User: The target is a ribbon-helix-helix domain-containing protein from Azospirillum.

Target sequence: MVWPSVASRTIPLTDRRAKLRLEMAIWSGLDEISKKEERPVRDLCQEVDSSRPSTIPLTSAIRSYVLDYFRQTGAR

Starting nanobody, numbered sequentially: QVQLQESGGGLVQSGGSLRLSCAASRNVRSFLFLGWYRQAPGNQRELVASIRSNGITFYVDSVKGRFTISRDIAENTVYLQMNSLNPEDTAVYYCKGILKVDGELNSYWGKGTQVTVSS

This is the structural model for those sequences.
């Protein structure tokens, strides 16, 4: 059993600087998506921030985004 | 096997419009990510607009309100409607898709289409 490590990054968003505390697995997922989409992690975070319901914290939305990304099935 | 082909580029006057098309050999809803990128001479390639499988779109600030990404499921095509073009929009525009194939995330690029905006 491996316990999750947590790290914080300060992410510049359009309207604010967000200090986000997330599990290293989530940061690693964001970093992988960033490489695949050839855009910085800040733009991924901005996209999530812009599309999430206002009642859902940004960190919760990011976790869901990363999990859904890697859970999605490929083309048929 | 997976192929993306851009079309619709050309020369247009400042203030004009163009619509780029990216035809896919797979159902466009199957792509986790479909995006338009551009590269001007001497610059790095940059994302311009994207659409996710669930329909969520994203635009960089420099094109918000002027560009619209959309897709036509029946034609397996994604579009970039570009309005109010200015010379700074001059670049080669590329279509990119990301698919999950056999558990792996694979990227696919088109060959690009030139957009030139004259002043």
């Amino acid at each position: 059993m491996v316990w999750p490590s947590v790290a914080s990054r300060t992410i510049p968003l359009t309207d604010r600087r967000a200090k986000l505390r997330l599990e290293m697995a989530i940061w690693s997922g964001l970093d992988e998506i960033s490489k695949k989409e050839e855009r910085p992690v800040r733009d991924l975070c901005q996209e999530v921030d812009s599309s999430r319901p206002s009642t859902i914290p940004l960190t919760s939305a990011i976790r869901s985004y990363v999990l859904d990304y890697f859970r999605q099935t490929g083309a048929r | 096997q997976v192929q993306l082909q851009e079309s619709g580029g050309g020369l247009v006057q400042s203030g004009g419009s163009l619509r780029l098309s990216c035809a896919a050999s797979r159902n466009v809803r199957s792509f986790l990510f479909l995006g338009w990128y551009r590269q001007a001479p001497g610059n790095q390639r940059e994302l311009v607009a994207s659409i996710r499988s669930n329909g969520i779109t994203f635009y960089v600030d420099s094109v918000k309100g002027r560009f619209t990404i959309s897709r036509d499921i029946a034609e397996n095509t994604v579009y970039l409607q570009m309005n109010s073009l200015n010379p700074e929009d001059t670049a080669v525009y590329y279509c990119k898709g990301i698919l999950k194939v056999d558990g792996e995330l694979n990227s696919y690029w088109g060959k690009g289409t030139q957009v030139t905006v004259s002043s």

Expert: All structures and effects described here come from computation rather than experiment.

User: What does Leu105Phe do in the nanobody's CDR3?

Expert: Computed binding goes up. Leucine lies against the target's Tyr69 and Phe70 and makes a backbone hydrogen bond to its Lys36. Phenylalanine loses that bond but rests against all of them, so a broader ring plausibly suits this aromatic patch. This design becomes the reference.

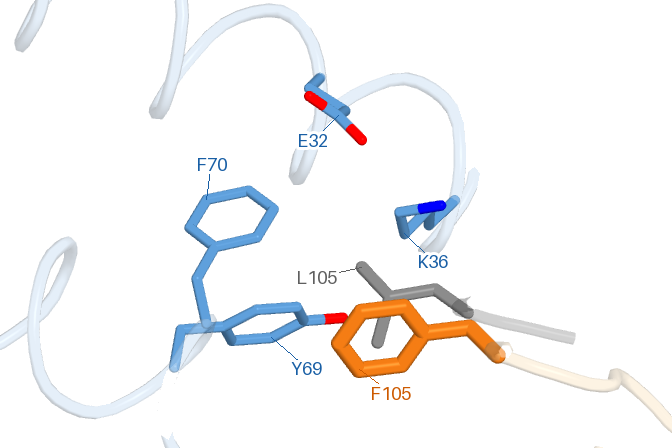
Leu105Phe beside target Lys36, Tyr69 and Phe70, with the old side chain gray, the new one orange and target residues blue. Throughout, dashed lines are the polar contacts of just the one model drawn; some don't hold up in repeat predictions, and the text doesn't count them.

User: And Ser50Glu + Phe105Asp?

Expert: Computed binding drops sharply. The nanobody shifts pose: CDR2 position 50, formerly grazing target Arg39 and Glu47, now hydrogen-bonds to target Ser54, while Asp105 has no lasting contact. Added negative charge may suit this acidic site poorly, but neither mutation is isolated.

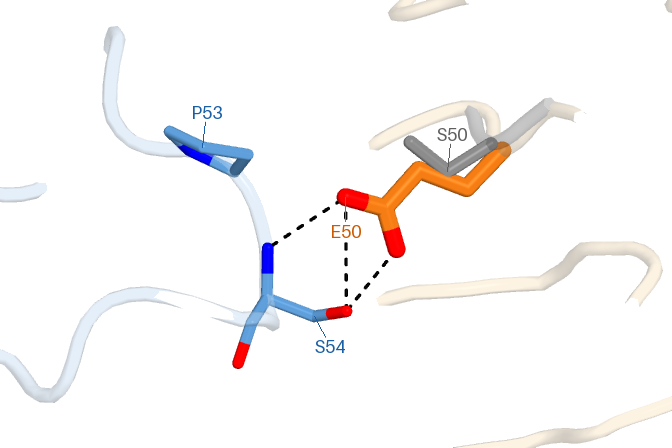
Ser50Glu near target Pro53 and Ser54, with the old binder overlaid on the new pose.

User: How about Phe33Asn + Ile56Phe?

Expert: There is a large fall in computed binding. CDR1 position 33 still touches target Glu37, and in CDR2, Phe56 keeps isoleucine's contact with target Ser51 while adding Glu47. These contacts don't explain the loss.

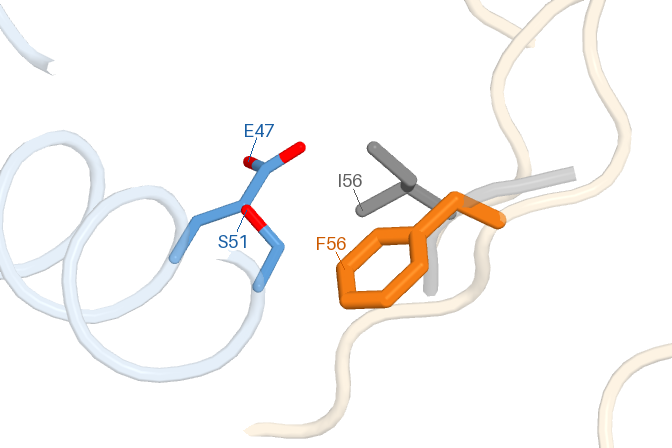
Ile56Phe with target Glu47 and Ser51.

User: What happens with Phe33Val + Lys100Asn?

Expert: Computed binding goes down. Valine still meets target Glu37. In CDR3, Asn100 keeps lysine's hydrogen bond to the target's Gln72 backbone but loses the one to Phe70, perhaps for lack of reach. The nanobody's Ile56 and Phe58 also lose contacts. Either mutation could be responsible.

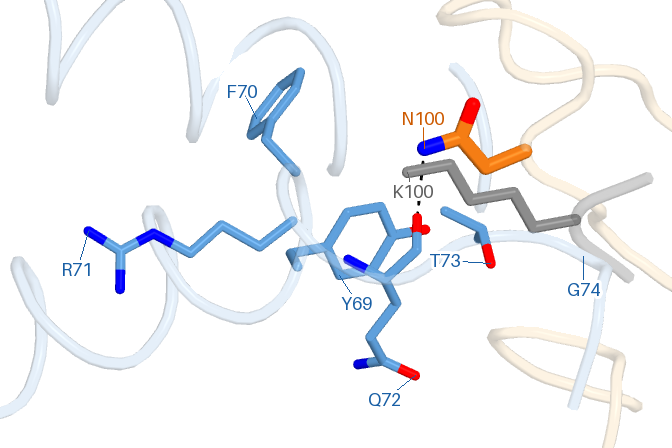
Lys100Asn beside the target stretch from Tyr69 to Gly74.

User: What about Lys96Glu?

Expert: Computed binding falls steeply, and no reliable pose emerges. In the reference, this CDR3 lysine forms a salt bridge with target Glu38 and a hydrogen bond to the Lys36 backbone. Glutamate probably turns attraction into repulsion.

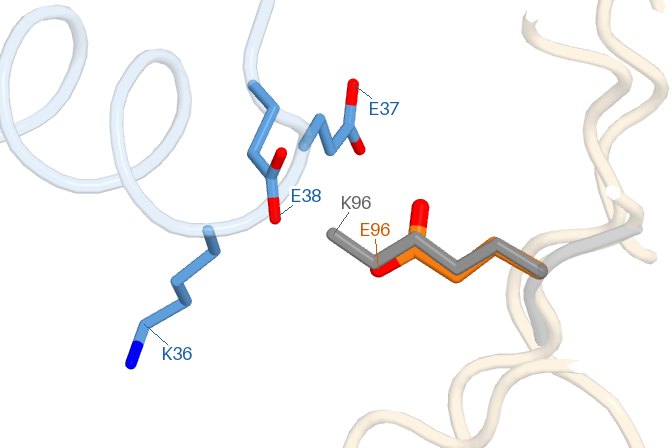
Lys96Glu overlaid on the earlier pose, near target Lys36, Glu37 and Glu38.

User: And Ser50Asn + Lys96Asn?

Expert: Computed binding goes far down, again with an uncertain pose. Asparagine cannot make the salt bridge to target Glu38, and it is bulkier than serine near target Arg39 and Glu47. The two effects cannot be separated.

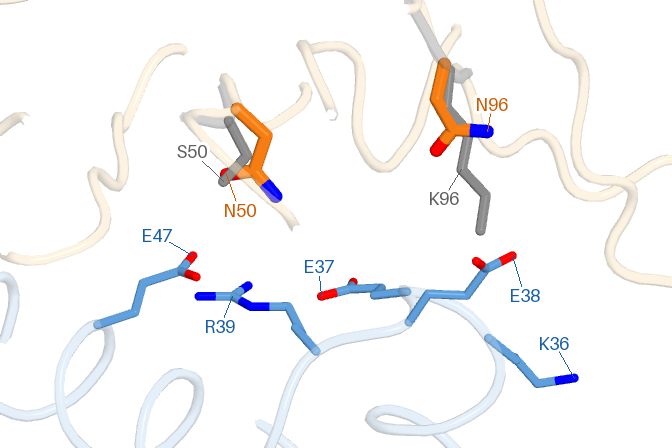
Ser50Asn + Lys96Asn overlaid on the earlier pose, near target Lys36, Glu38, Arg39 and Glu47.

User: What does Val101Leu do?

Expert: Computed binding holds about level. This CDR3 valine only brushes target Ala75, and leucine finds no consistent partner, so little seems to be at stake.

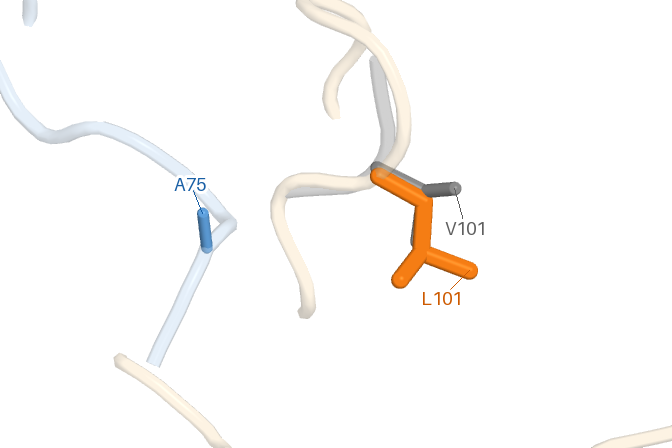
Val101Leu near target Ala75.

User: And Phe105Ser?

Expert: Computed binding hardly moves. Serine gives up the packing on target Lys36, Tyr69 and Phe70, but hydrogen-bonds through its backbone to Lys36 and also to the target's Thr73 backbone. These polar contacts may compensate for the ring. The reference keeps Phe105.

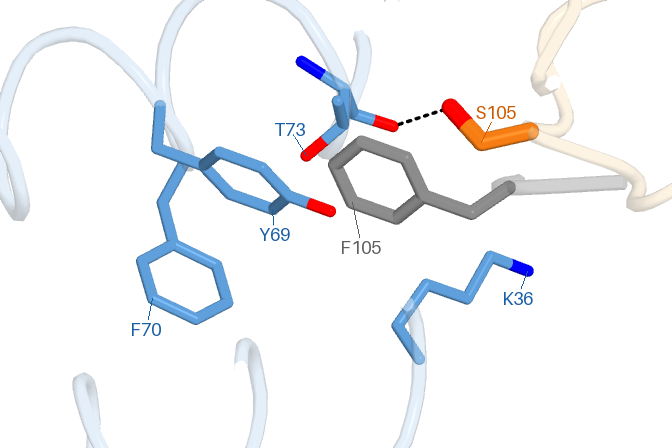
Phe105Ser with target Lys36, Tyr69, Phe70 and Thr73.

User: How does Ser50Ala + Phe58Leu fare?

Expert: Computed binding drops a long way. Phe58 in CDR2 spreads across target Arg39, Asp43, Gln46 and Glu47, whereas leucine reaches only Glu47. Alanine loses serine's faint contacts. The missing ring is a likely cause, though both mutations may contribute.

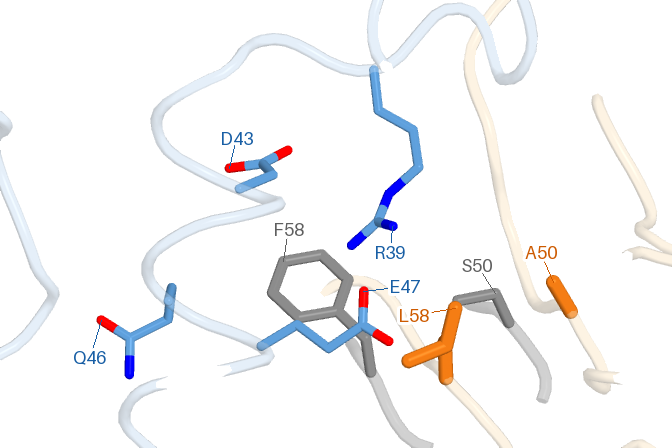
Ser50Ala + Phe58Leu with target Arg39, Asp43, Gln46 and Glu47.

User: What about Phe58Asn?

Expert: This mutation alone sends computed binding sharply down. Asparagine also keeps only target Glu47. Although the patch is polar, it appears to favor a broad, flat face lying across its side chains.

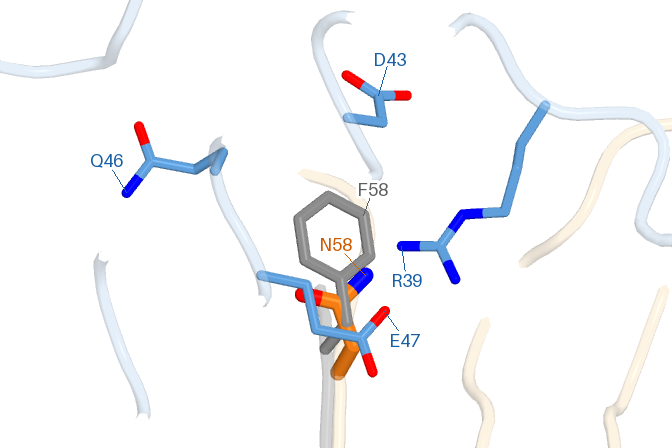
Phe58Asn with target Arg39, Asp43, Gln46 and Glu47.

User: And Ile56Arg + Phe105Leu?

Expert: Computed binding declines. Arginine touches target Ser51 as isoleucine does, with no salt bridge, while the nanobody's Phe58 loses target Asp43 and Gln46. Leu105 still contacts the aromatic patch, but it undoes the first step's gain, so arginine need not be the cause.

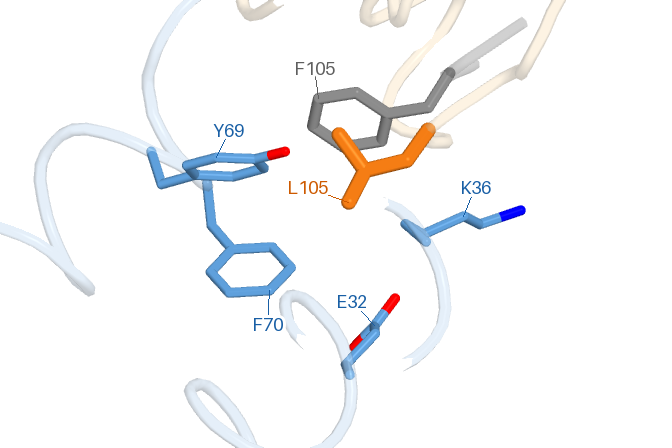
Phe105Leu with target Lys36, Tyr69 and Phe70.

User: What does Phe58Pro do?

Expert: The loss in computed binding is large. Proline retains only target Glu47, and the nanobody's Ile56 leaves target Ser51. Proline covers less surface and may also distort the backbone.

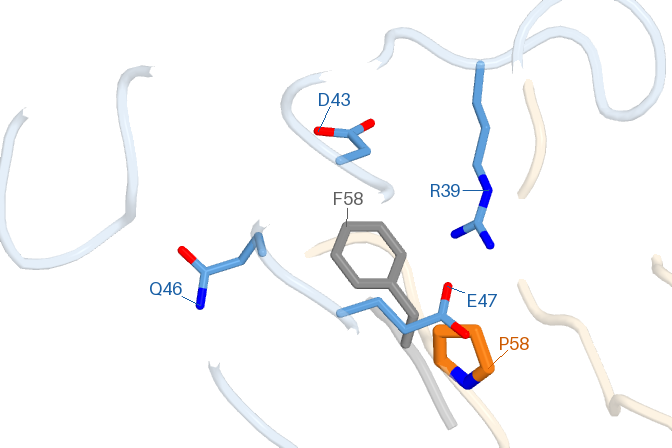
Phe58Pro with target Arg39, Asp43, Gln46 and Glu47.

User: And Phe58Ile?

Expert: Computed binding plunges, with no dependable pose from which to read contacts. Hydrophobicity alone seems unable to replace the ring's fit against the target.

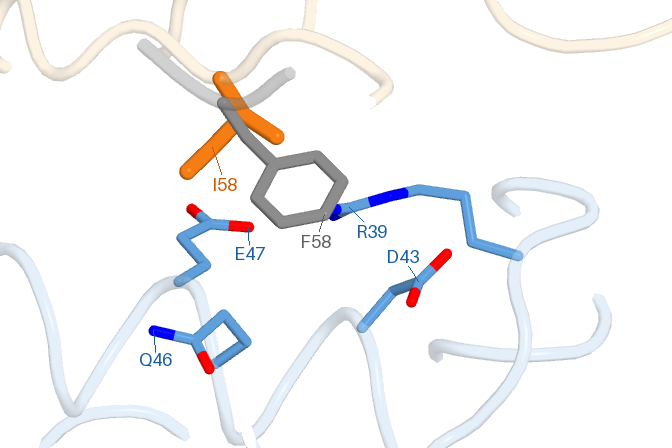
Phe58Ile near target Arg39, Asp43, Gln46 and Glu47.

User: How about Lys96Ser + Leu99Met?

Expert: Computed binding is essentially unchanged. Serine loses lysine's links to target Lys36 and Glu38, and CDR3 position 99 has no stable contact before or after. The salt bridge thus looks dispensable here, suggesting that Glu96 suffers from repulsion and that the lost bridge alone may not explain the Asn96 pair. The reference stays.

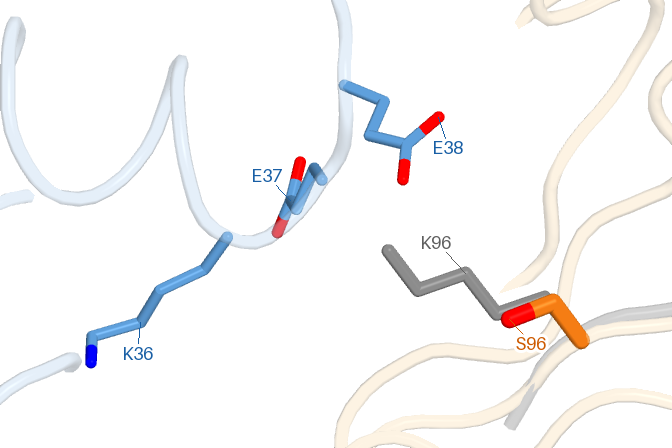
Lys96Ser with target Lys36, Glu37 and Glu38.

User: What happens with Val101Ile + Ser107Phe?

Expert: Computed binding rises. In CDR3, Ser107 only skims target Lys36, whereas phenylalanine settles against it, plausibly along the lysine's hydrocarbon stem. Ile101 loses valine's slight touch on target Ala75. The ring is the likelier contributor, but it is not isolated. Both mutations enter the reference.

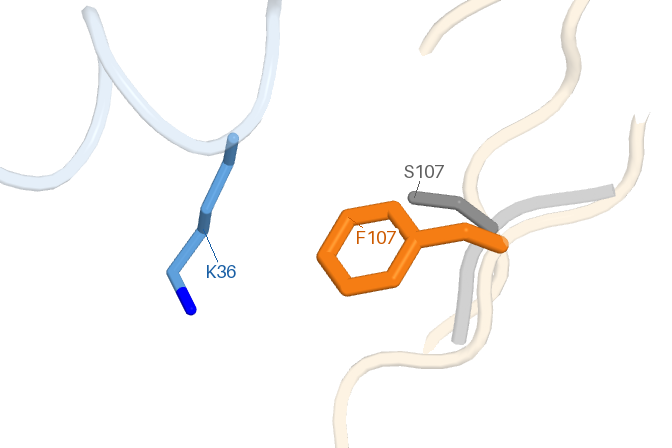
Ser107Phe beside target Lys36.

User: And Leu32Asn + Phe105Val?

Expert: Against the new reference, computed binding goes down. CDR1 position 32 loses its contact with target Tyr69, while Val105 leaves Tyr69 and Phe70 and merely grazes Lys36. Uncovering the aromatic patch from both positions probably accounts for it.

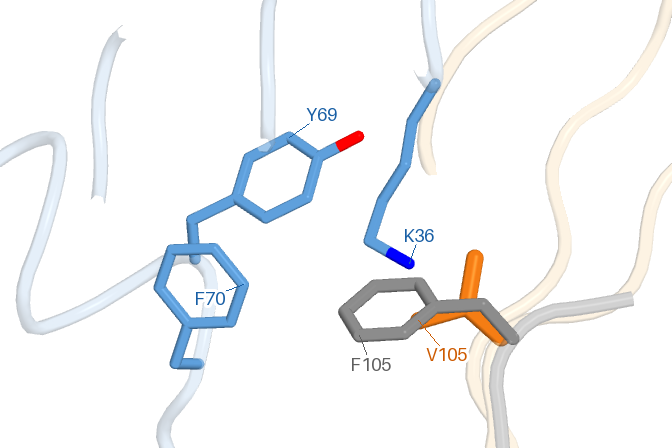
Phe105Val with target Lys36, Tyr69 and Phe70.

User: What about Asp102Arg?

Expert: Computed binding stays about the same. This CDR3 aspartate has no regular partner, and arginine only brushes target Ala75, so charge seems to matter little here.

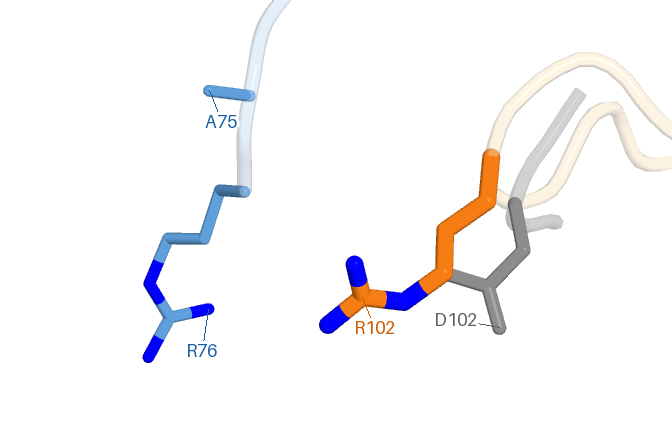
Asp102Arg near target Ala75 and Arg76.

User: And Leu32Ile?

Expert: There is no appreciable change in computed binding. Isoleucine rests on target Tyr69 as leucine does, and either hydrophobic shape appears to fit.

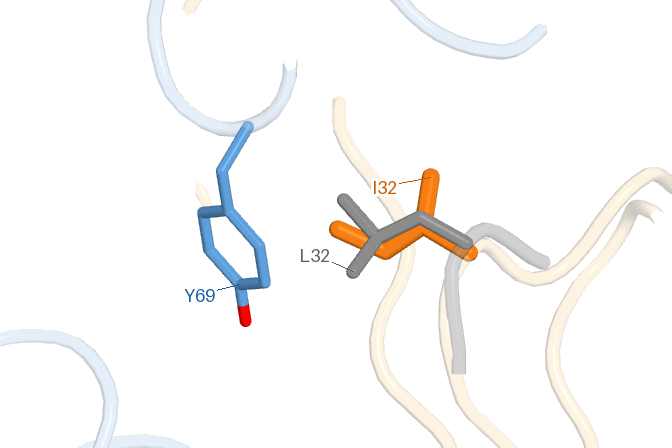
Leu32Ile beside target Tyr69.

User: What does Leu32Ile + Asp102Arg do?

Expert: Computed binding remains level. Ile32 keeps target Tyr69, and Arg102 finds no stable partner. The nanobody's Lys100 loses its hydrogen bond to the target's Phe70 backbone at no evident cost. Neither mutation is carried forward.

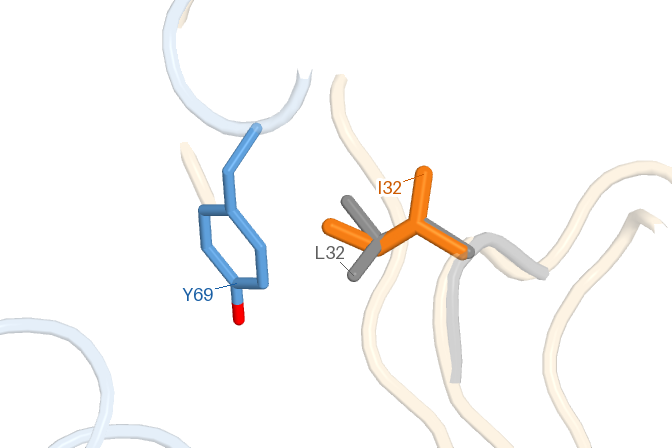
Leu32Ile from this pair, beside target Tyr69.

User: Which design is best overall, and what does this target want?

Expert: The best carries Val101Ile + Leu105Phe + Ser107Phe. Its computed binding is far above the start's, and its interface is confidently predicted.

Final nanobody: QVQLQESGGGLVQSGGSLRLSCAASRNVRSFLFLGWYRQAPGNQRELVASIRSNGITFYVDSVKGRFTISRDIAENTVYLQMNSLNPEDTAVYYCKGILKIDGEFNFYWGKGTQVTVSS

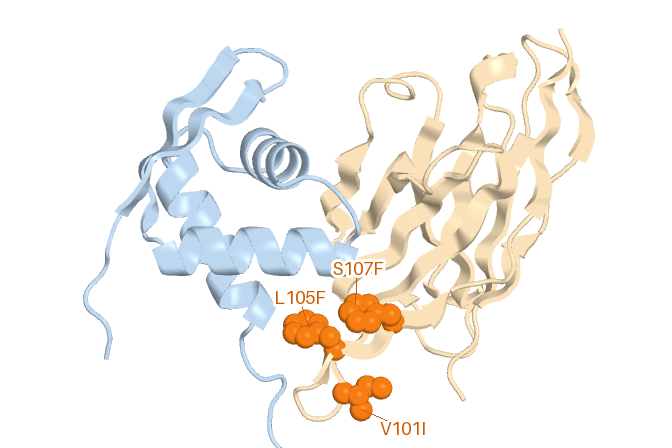
The whole final complex, with the target pale blue, the binder pale orange and the side chains that differ from the start as orange spheres.

The predictions most clearly favor phenylalanine at nanobody position 58, lying across target Arg39, Asp43, Gln46 and Glu47. They also favor covering target Lys36, Tyr69 and Phe70, with leucine or isoleucine at 32, phenylalanine at 105 and probably phenylalanine at 107. Serine at 105 is a polar alternative in the design without Phe107.

The target's acidic residues meet positive nanobody side chains: Lys96 pairs with Glu38, though serine is tolerated alongside Met99, and Arg52, never varied, pairs with Glu37 and Glu47. Positions 101 and 102 appear permissive.

The predictions argue against glutamate at 96 and against losing the ring at 58. Replacing Ser50, Phe33 or Ile56 also looks risky, although the evidence for those comes only from paired mutations.